# Fitting a nanobody to the helices of a carrier domain

The surface this nanobody covers is a largely helical patch on a carrier domain-containing protein from Actinomycetes. One side is a helix near the N-terminus, with acidic and hydrophobic side chains. The other is a later helical stretch, where an arginine sits between two threonines.

Target sequence: MNTHDARQAVLDSLLMIAPEADPQRIDPDDPLREAAGLDSLDFLSFVENLSTRTGTRIEESDYDDLATIADATAFVQRAA

Starting nanobody: QVQLQESGGGLVQAGGSLRLSCTASGRIFSVFFMGWFRQAPGKEREFVATVNWYTGNTDYADSVKGRFTISRDNAKNTVYLQMNSLKPEDTAVYYCAASNTPGLRSPEEAAYWGQGTQVTVSS

Folding the sequences together gives this model.
């Protein structure tokens, strides 16, 4: 999976939780929870969505690797 | 919330080729898989091919393996079905489908359907 497709999977997973977000205005280095205003339940929903859409198994030990959009993009690329 | 529009159907001689297109619009961030099903007269809608929108991983019905290729162009929100070595038994209405779950191998998994495009293969 190339970087563009992986980033799109991450952005689309955020849009499922926050459909009013503008993906063109999201900085890949911003902390994704703060950038999208996610509480803990929202973050879990984001993780489930990302896991389902990419077929990637994501565990609590992986959450530190999902801090920014860039981090989550790299994570999905490694796991694919 | 997602609209699917097929094109590319038509009449072709056995052994010939056709390429179908399906363009998605609307809330496309909800789509996980896209694919093709087909329905011949008097038969149930059957699976043809699917592709994961993000990974590009594909799957095919046994009856079309080696002859049909599904592909995607994410920049155009479009999937294609390249159909080679067409046989009269490939004659059917071909439907584009999309899922918002982790699979698309049966009609029950599709959340969205196109209107269908007729493919007729003459002997």
């Amino acid at each position: 999976m190339n970087t563009h497709d992986a980033r799109q999977a991450v952005l689309d997973s955020l849009l499922m939780i926050a459909p009013e977000a503008d993906p063109q205005r999201i900085d890949p280095d911003d902390p994704l929870r703060e950038a999208a205003g996610l509480d803990s339940l929202d973050f879990l929903s984001f993780v489930e969505n990302l896991s389902t859409r990419t077929g990637t198994r994501i565990e609590e030990s992986d959450y530190d690797d999902l801090a920014t959009i860039a981090d989550a993009t790299a994570f999905v690329q490694r796991a694919a | 919330q997602v609209q699917l529009q097929e094109s590319g159907g038509g009449l072709v001689q056995a052994g010939g080729s056709l390429r179908l297109s399906c363009t998605a619009s609307g809330r496309i961030f909800s789509v996980f898989f896209m694919g093709w099903f087909r329905q011949a007269p008097g038969k149930e809608r059957e699976f043809v091919a699917t592709v994961n929108w993000y990974t590009g991983n594909t799957d095919y019905a046994d009856s079309v393996k080696g002859r049909f290729t599904i592909s995607r162009d994410n920049a155009k929100n479009t999937v294609y079905l390249q159909m080679n070595s067409l046989k009269p038994e490939d004659t059917a209405v071909y439907y584009c489908a999309a899922s918002n779950t982790p699979g698309l191998r049966s009609p029950e998994e599709a959340a969205y359907w196109g209107q269908g495009t007729q493919v007729t293969v003459s002997s």

Nothing here has been tested at the bench, so all structures and effects on binding are computed predictions. Residues are numbered sequentially along each chain, without an antibody numbering scheme. Each variant is built on, and compared with, the best design so far, called the template.

## The CDR1 and CDR3 loops

What happens with Phe32Met/Pro102Ala, in the nanobody's CDR1 and CDR3?

Result: Predicted affinity rises, and this variant becomes the template. Met32 lies against the target's Thr52 and Arg53, as the phenylalanine did, while Ala102 keeps only a trace of proline's contact with Thr52. A flexible chain may fit here more easily than a rigid ring, but the contacts show no gain, and either substitution could be responsible.

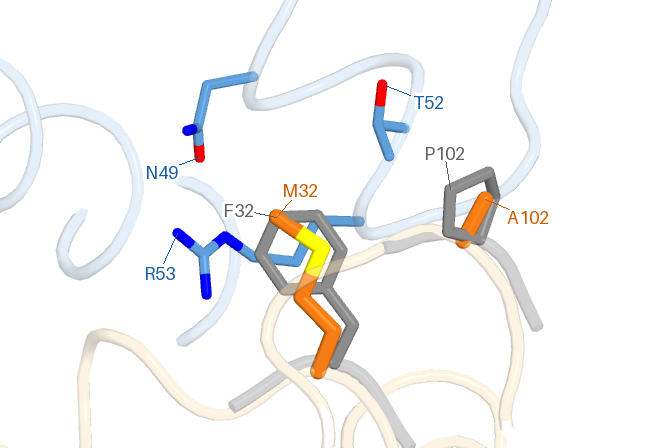
Phe32Met/Pro102Ala beside target Asn49, Thr52 and Arg53, with old side chains in gray, new ones in orange and target residues in blue. Throughout, dashed lines are the polar contacts of just the one model drawn; the discussion ignores those that don't recur across predictions.

How does Arg27Ile/Phe29Trp, both in CDR1, fare?

Result: The predicted effect is negative, so the template stands. Trp29 keeps phenylalanine's contacts with target Asp12, Leu15 and Met16 and its backbone hydrogen bond to Arg53, and also reaches Pro19. Ile27 loses arginine's faint touch on Pro19. Covering more surface does not ensure a better design, and these contacts leave the decline unexplained.

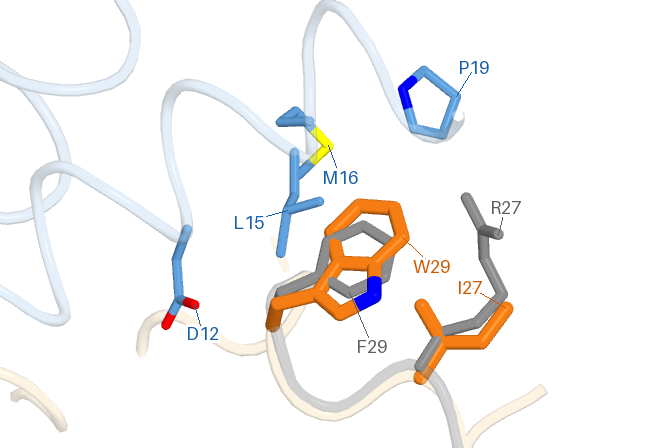
Arg27Ile/Phe29Trp with target Asp12, Leu15, Met16 and Pro19.

## CDR1 and CDR2 around the target's Arg53

What about Met32Gln/Asn52Gln/Thr55Tyr?

Result: Predicted affinity falls sharply. No reliable binding geometry emerges, so only the template's contacts can guide interpretation. There, nanobody Asn52 hydrogen-bonds to the backbone of target Arg53, and nanobody Thr55 rests on target Thr54. Glutamine's extra carbon could misplace that bond, tyrosine may crowd its site, and position 32 becomes more polar.

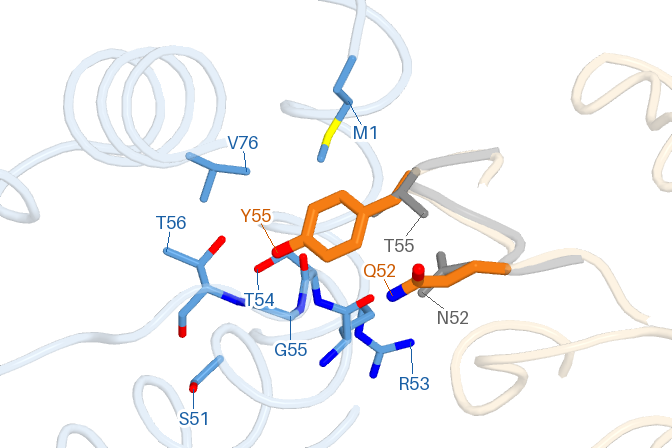
Asn52Gln and Thr55Tyr overlaid on the template's pose, near target Met1, Arg53 and Thr54.

Next, what does Phe29Asn/Met32Tyr/Tyr54Trp do?

Result: The predicted effect is strongly negative, and the nanobody's placement becomes uncertain. In the template, its Tyr54 lies against target Gln8, Ala9, Asp12 and Arg53, hydrogen-bonding to the last two and so bridging both helices. Tryptophan is larger and lacks the hydroxyl. Asn29 also offers less hydrophobic surface to target Leu15 and Met16.

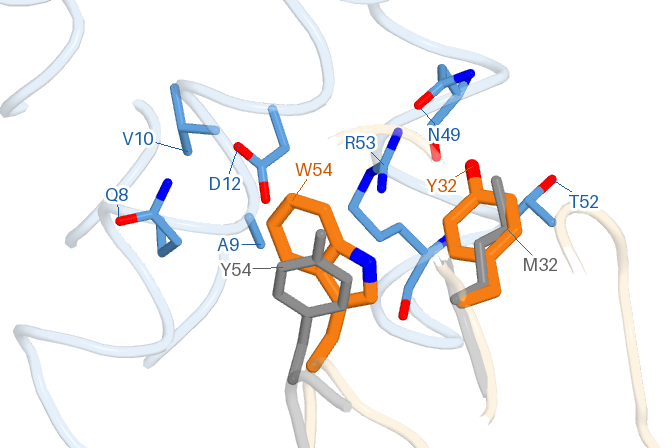
Met32Tyr and Tyr54Trp superimposed on the template's pose, with target Gln8, Ala9, Asp12, Thr52 and Arg53.

Where does Arg27Asn/Val31Glu/Tyr54Glu lead?

Result: To a steep fall in predicted affinity, with no dependable pose. The nanobody's Arg27 and Val31 only graze the target in the template, making Tyr54 the likelier loss. Glutamate could in principle pair with target Arg53, but it removes the ring and brings negative charge toward Asp12.

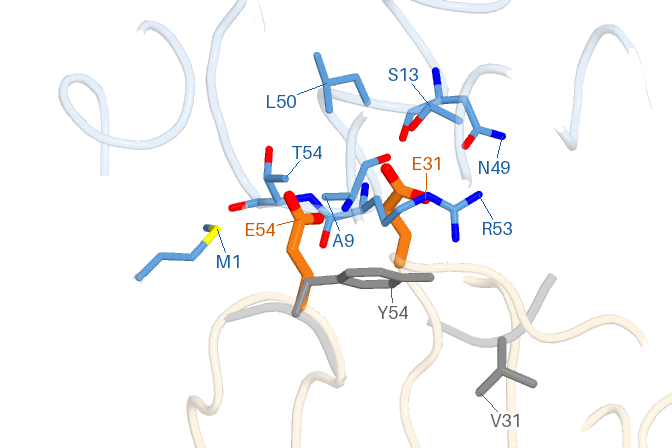
Val31Glu and Tyr54Glu placed on the template's pose, near target Ala9, Arg53 and Thr54.

How does Phe29Tyr/Asn52Leu/Thr55Trp compare?

Result: Predicted affinity falls a long way, and the complex cannot be modelled with confidence. Leucine resembles asparagine in size, but its side chain cannot hydrogen-bond to the backbone of target Arg53. Tryptophan adds considerable bulk beside target Thr54, while Tyr29 brings a hydroxyl to a partly hydrophobic patch. Any of these could contribute.

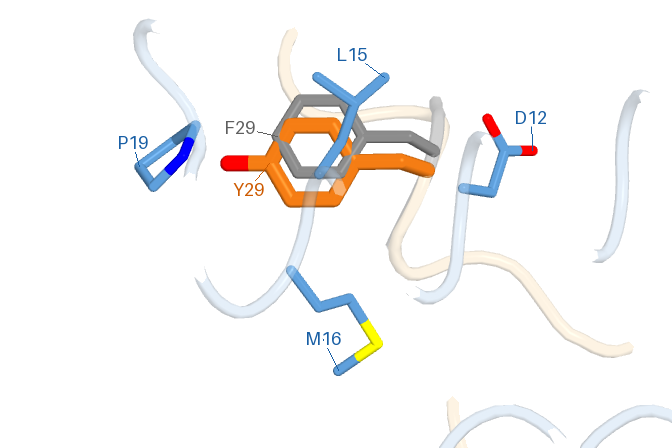
Phe29Tyr with target Asp12, Leu15, Met16 and Pro19.

What follows from Phe29Leu/Met32Val?

Result: The predicted effect is positive, and both substitutions enter the template. Leu29 retains target Asp12 and Leu15 and the backbone hydrogen bond to Arg53, but no longer packs against Met16. Val32 still meets Thr52 and Arg53. Elsewhere, the nanobody's framework Asn74 loses its hydrogen bond to target Asp5.

The design thus improves while shedding contacts. Compact hydrophobic side chains may let CDR1 settle more comfortably, though the two substitutions cannot be judged separately.

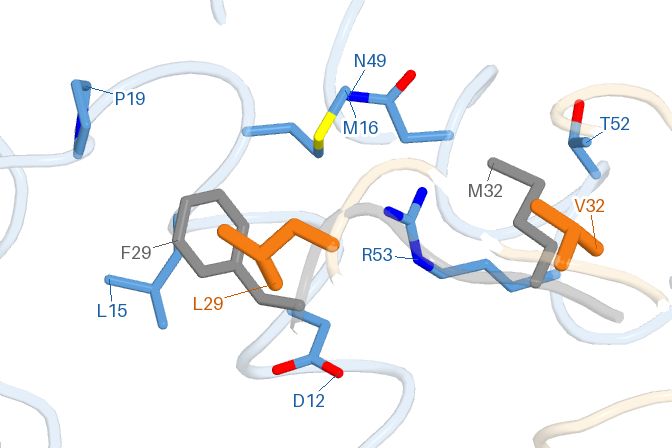
Phe29Leu/Met32Val with target Asp12, Leu15, Met16, Thr52 and Arg53.

## The face around the target's Asp12

What is the effect of Leu29Trp/Tyr54Phe?

Result: A large fall in predicted affinity, leaving the binding mode unresolved. Phenylalanine keeps tyrosine's ring but lacks the hydroxyl that can hydrogen-bond with target Asp12 and Arg53. Trp29 allowed a defined pose in an earlier background, so suspicion leans toward position 54.

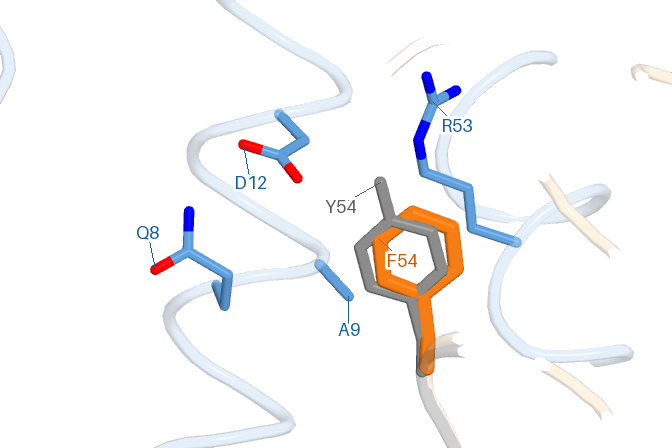
Tyr54Phe overlaid on the template's pose, among target Gln8, Ala9, Asp12 and Arg53.

How about Leu29Ile/Asn52Lys/Thr55Ile?

Result: The predicted effect is heavily negative, with no convincing placement. Ile29 is a modest change of shape. Lysine, however, replaces the short amide of nanobody Asn52 with a long, positive chain near target Arg53. Ile55 removes the hydroxyl from a threonine that, in this template, contacts both Met1 and Thr54 of the target.

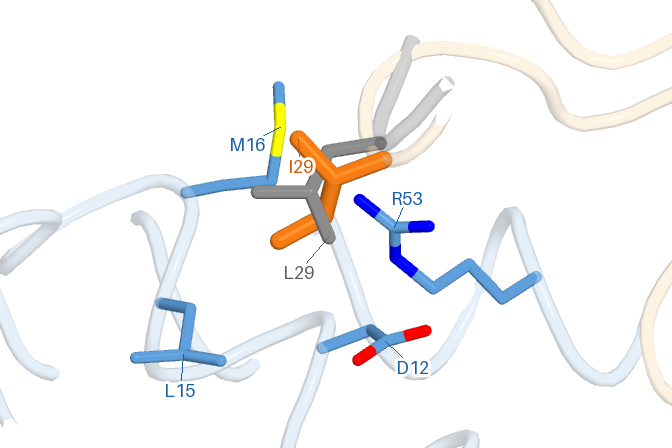
Leu29Ile beside target Asp12, Leu15, Met16 and Arg53.

What comes of Leu29Glu/Tyr54Leu/Thr101Trp?

Result: Predicted affinity falls markedly, and no trustworthy complex is found. Glu29 would put an acid where leucine meets target Asp12 and Leu15. Leu54 offers neither tyrosine's flat ring nor its hydroxyl. In CDR3, Trp101 adds bulk where threonine only brushes target Thr52.

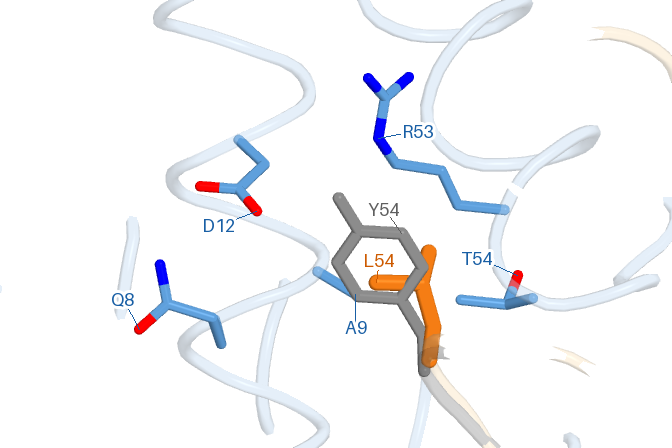
Tyr54Leu set on the template's pose, with target Gln8, Ala9, Asp12, Arg53 and Thr54.

And Leu29Asp/Asn52Asp/Tyr54Ile?

Result: Again the predicted effect is strongly negative and the pose uncertain. Asp52 keeps asparagine's shape but normally cannot donate a side-chain hydrogen bond, which may matter at the backbone of target Arg53. Asp29 risks repulsion from target Asp12, and Ile54 cannot reproduce tyrosine's polar bridge.

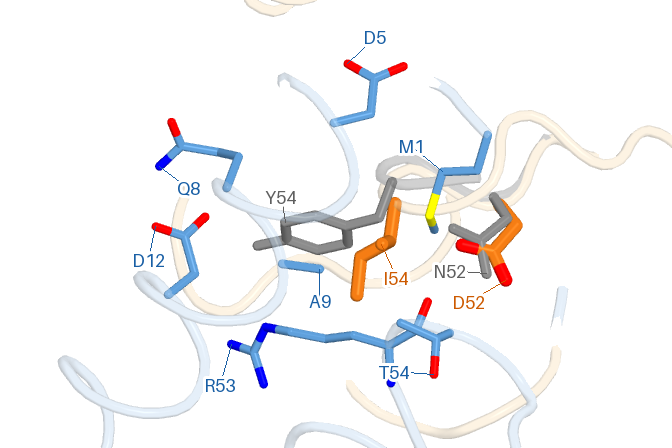
Asn52Asp and Tyr54Ile overlaid on the template's pose, near target Gln8, Ala9, Asp12, Arg53 and Thr54.

What does Tyr54Phe/Ala102Val change?

Result: Predicted affinity falls steeply, without a settled pose. The nanobody's Ala102 makes only glancing contact with target Thr52, and valine is a small enlargement. Both Phe54 variants fare poorly with different partners, which strengthens the inference that tyrosine's hydroxyl matters, although Tyr54Phe is never tested alone.

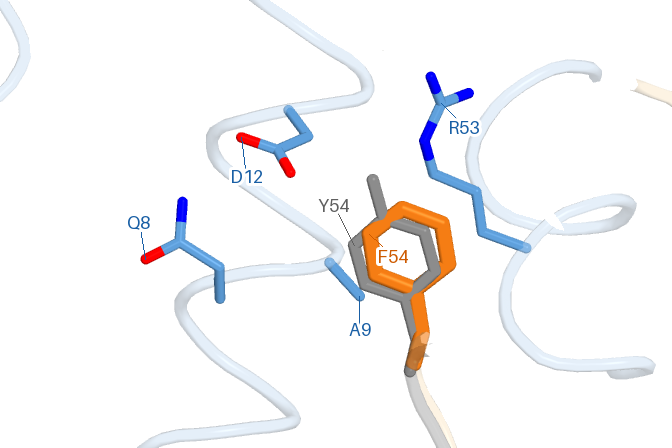
Tyr54Phe superimposed on the template's pose, with target Gln8, Ala9, Asp12 and Arg53.

How does the interface respond to Leu29Asp/Tyr54Arg/Thr55Lys?

Result: With a large negative predicted effect and no credible docking arrangement. Arg54 might pair with target Asp12, but it would also approach the positive Arg53, whereas neutral tyrosine can bond with both. Lys55 adds another positive charge nearby, and Asp29 gives up hydrophobic contact with target Leu15.

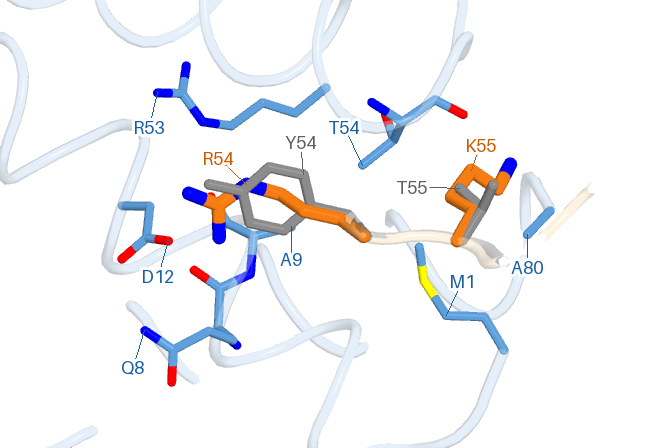
Tyr54Arg and Thr55Lys placed on the template's pose, near target Met1, Asp12, Arg53 and Thr54.

## The rim and the neighboring CDR2 contacts

What happens with Arg27Val/Val32Ser/Tyr54Trp?

Result: Predicted affinity falls substantially, and the orientation is left in doubt. The nanobody's Arg27 only skims target Met16 in the template, while Ser32 offers less surface than valine to Thr52 and Arg53. Tryptophan can donate a hydrogen bond, but its geometry probably cannot reproduce the bridge made by Tyr54.

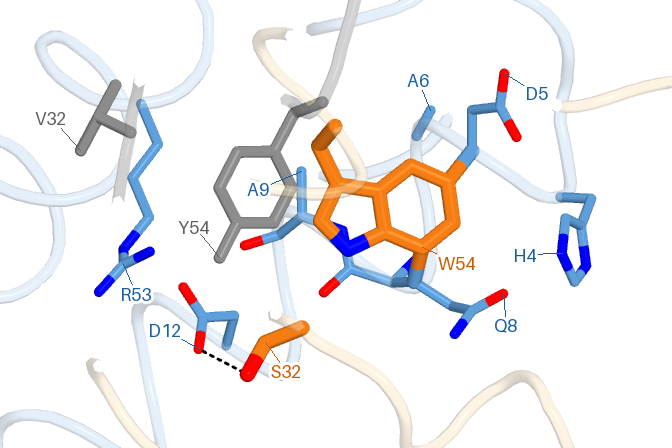
Val32Ser and Tyr54Trp with target Gln8, Ala9, Asp12 and Arg53.

Where does Arg27Ile/Thr55Glu leave the design?

Result: Far lower in predicted affinity, and lacking a reliable pose. Ile27 appeared earlier in a variant that kept a defined interface, so Glu55 is the stronger suspect. A longer, charged side chain may fit poorly where threonine rests against target Met1 and Thr54.

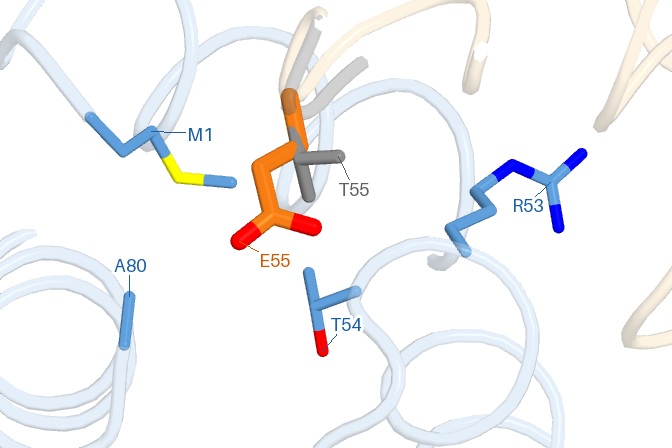
Thr55Glu overlaid on the template's pose, near target Met1, Arg53 and Thr54.

What does Ser30Pro/Val31Ile/Gly103Ser bring?

Result: Predicted affinity rises, and all three substitutions are carried forward. None of the old residues contacts the target consistently, and neither do Ile31 and Ser103. Pro30 lightly touches target Met16 and Arg53, while the neighboring Leu29 now packs against Met16. Proline restricts the backbone and might hold CDR1 in a useful shape, but its contribution is not isolated.

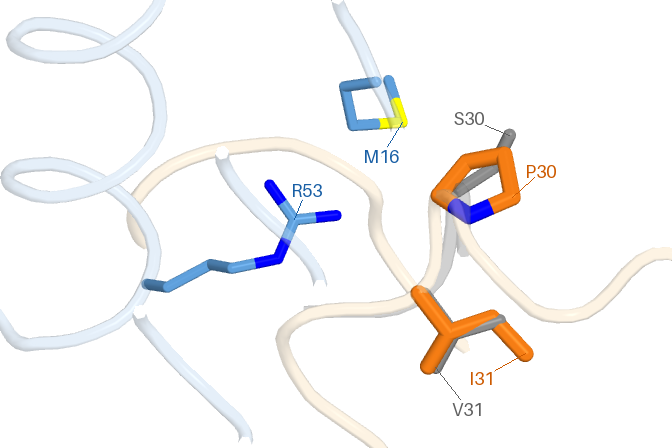
Ser30Pro and Val31Ile beside target Met16 and Arg53.

What is the outcome of Tyr54Trp/Thr101Glu?

Result: The predicted effect is severely negative, with no secure pose, and the template is retained. The nanobody's Thr101 has only marginal contact with target Thr52, though a new charge there could matter. As in the other Trp54 variants, disrupting tyrosine's bonds to target Asp12 and Arg53 is a plausible cause.

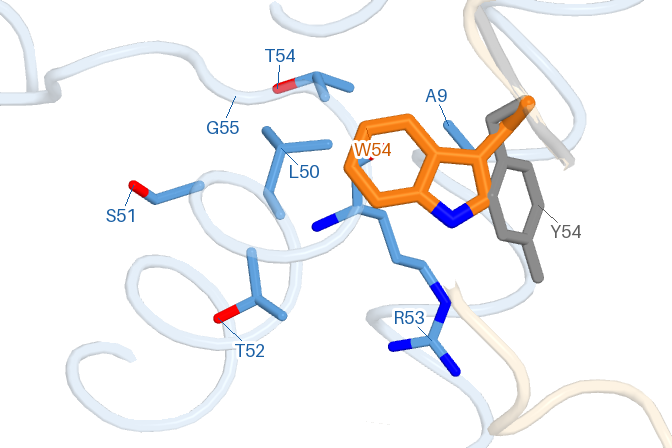
Tyr54Trp set on the template's pose, near target Ala9, Thr52, Arg53 and Thr54.

## The whole interface

The best design carries Phe29Leu/Ser30Pro/Val31Ile/Phe32Val/Pro102Ala/Gly103Ser. Its predicted affinity is far above that of the starting nanobody, although confidence in the modelled interface is only moderate.

Final nanobody: QVQLQESGGGLVQAGGSLRLSCTASGRILPIVFMGWFRQAPGKEREFVATVNWYTGNTDYADSVKGRFTISRDNAKNTVYLQMNSLKPEDTAVYYCAASNTASLRSPEEAAYWGQGTQVTVSS

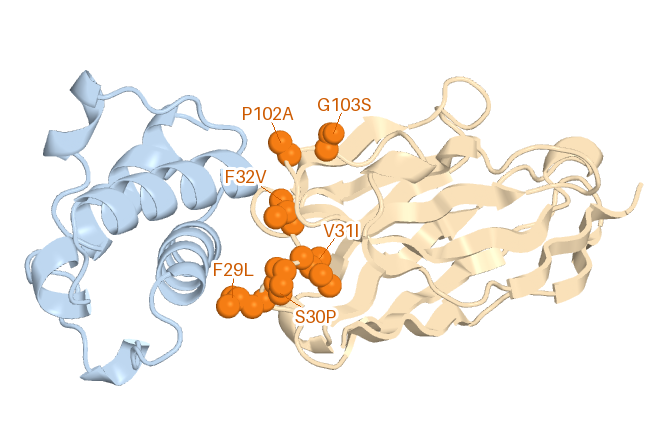
The final complex, with the target in pale blue, the nanobody in pale orange and side chains that differ from the start as orange spheres.

The predictions favor keeping the nanobody's CDR2 intact. Tyr54 supplies a ring against target Gln8 and Ala9 and hydrogen bonds to Asp12 and Arg53. Asn52 provides a short, neutral amide for the backbone of Arg53, and Thr55 a small side chain against Met1 and Thr54. Every variant altering one of these three does far worse, though always alongside other substitutions. Framework Arg72, never varied, adds a salt bridge to target Asp5.

In CDR1, the predictions favor compact hydrophobic residues: leucine at 29 against target Asp12, Leu15 and Met16, with its backbone bonded to Arg53, and valine at 32 against Thr52 and Arg53. Pro30, Ile31 and Ser103 are favored as a group, despite little direct contact. The modelled results argue against acids at nanobody position 29, extra bulk or charge at 52 and 55, and replacing Tyr54, even with another aromatic residue.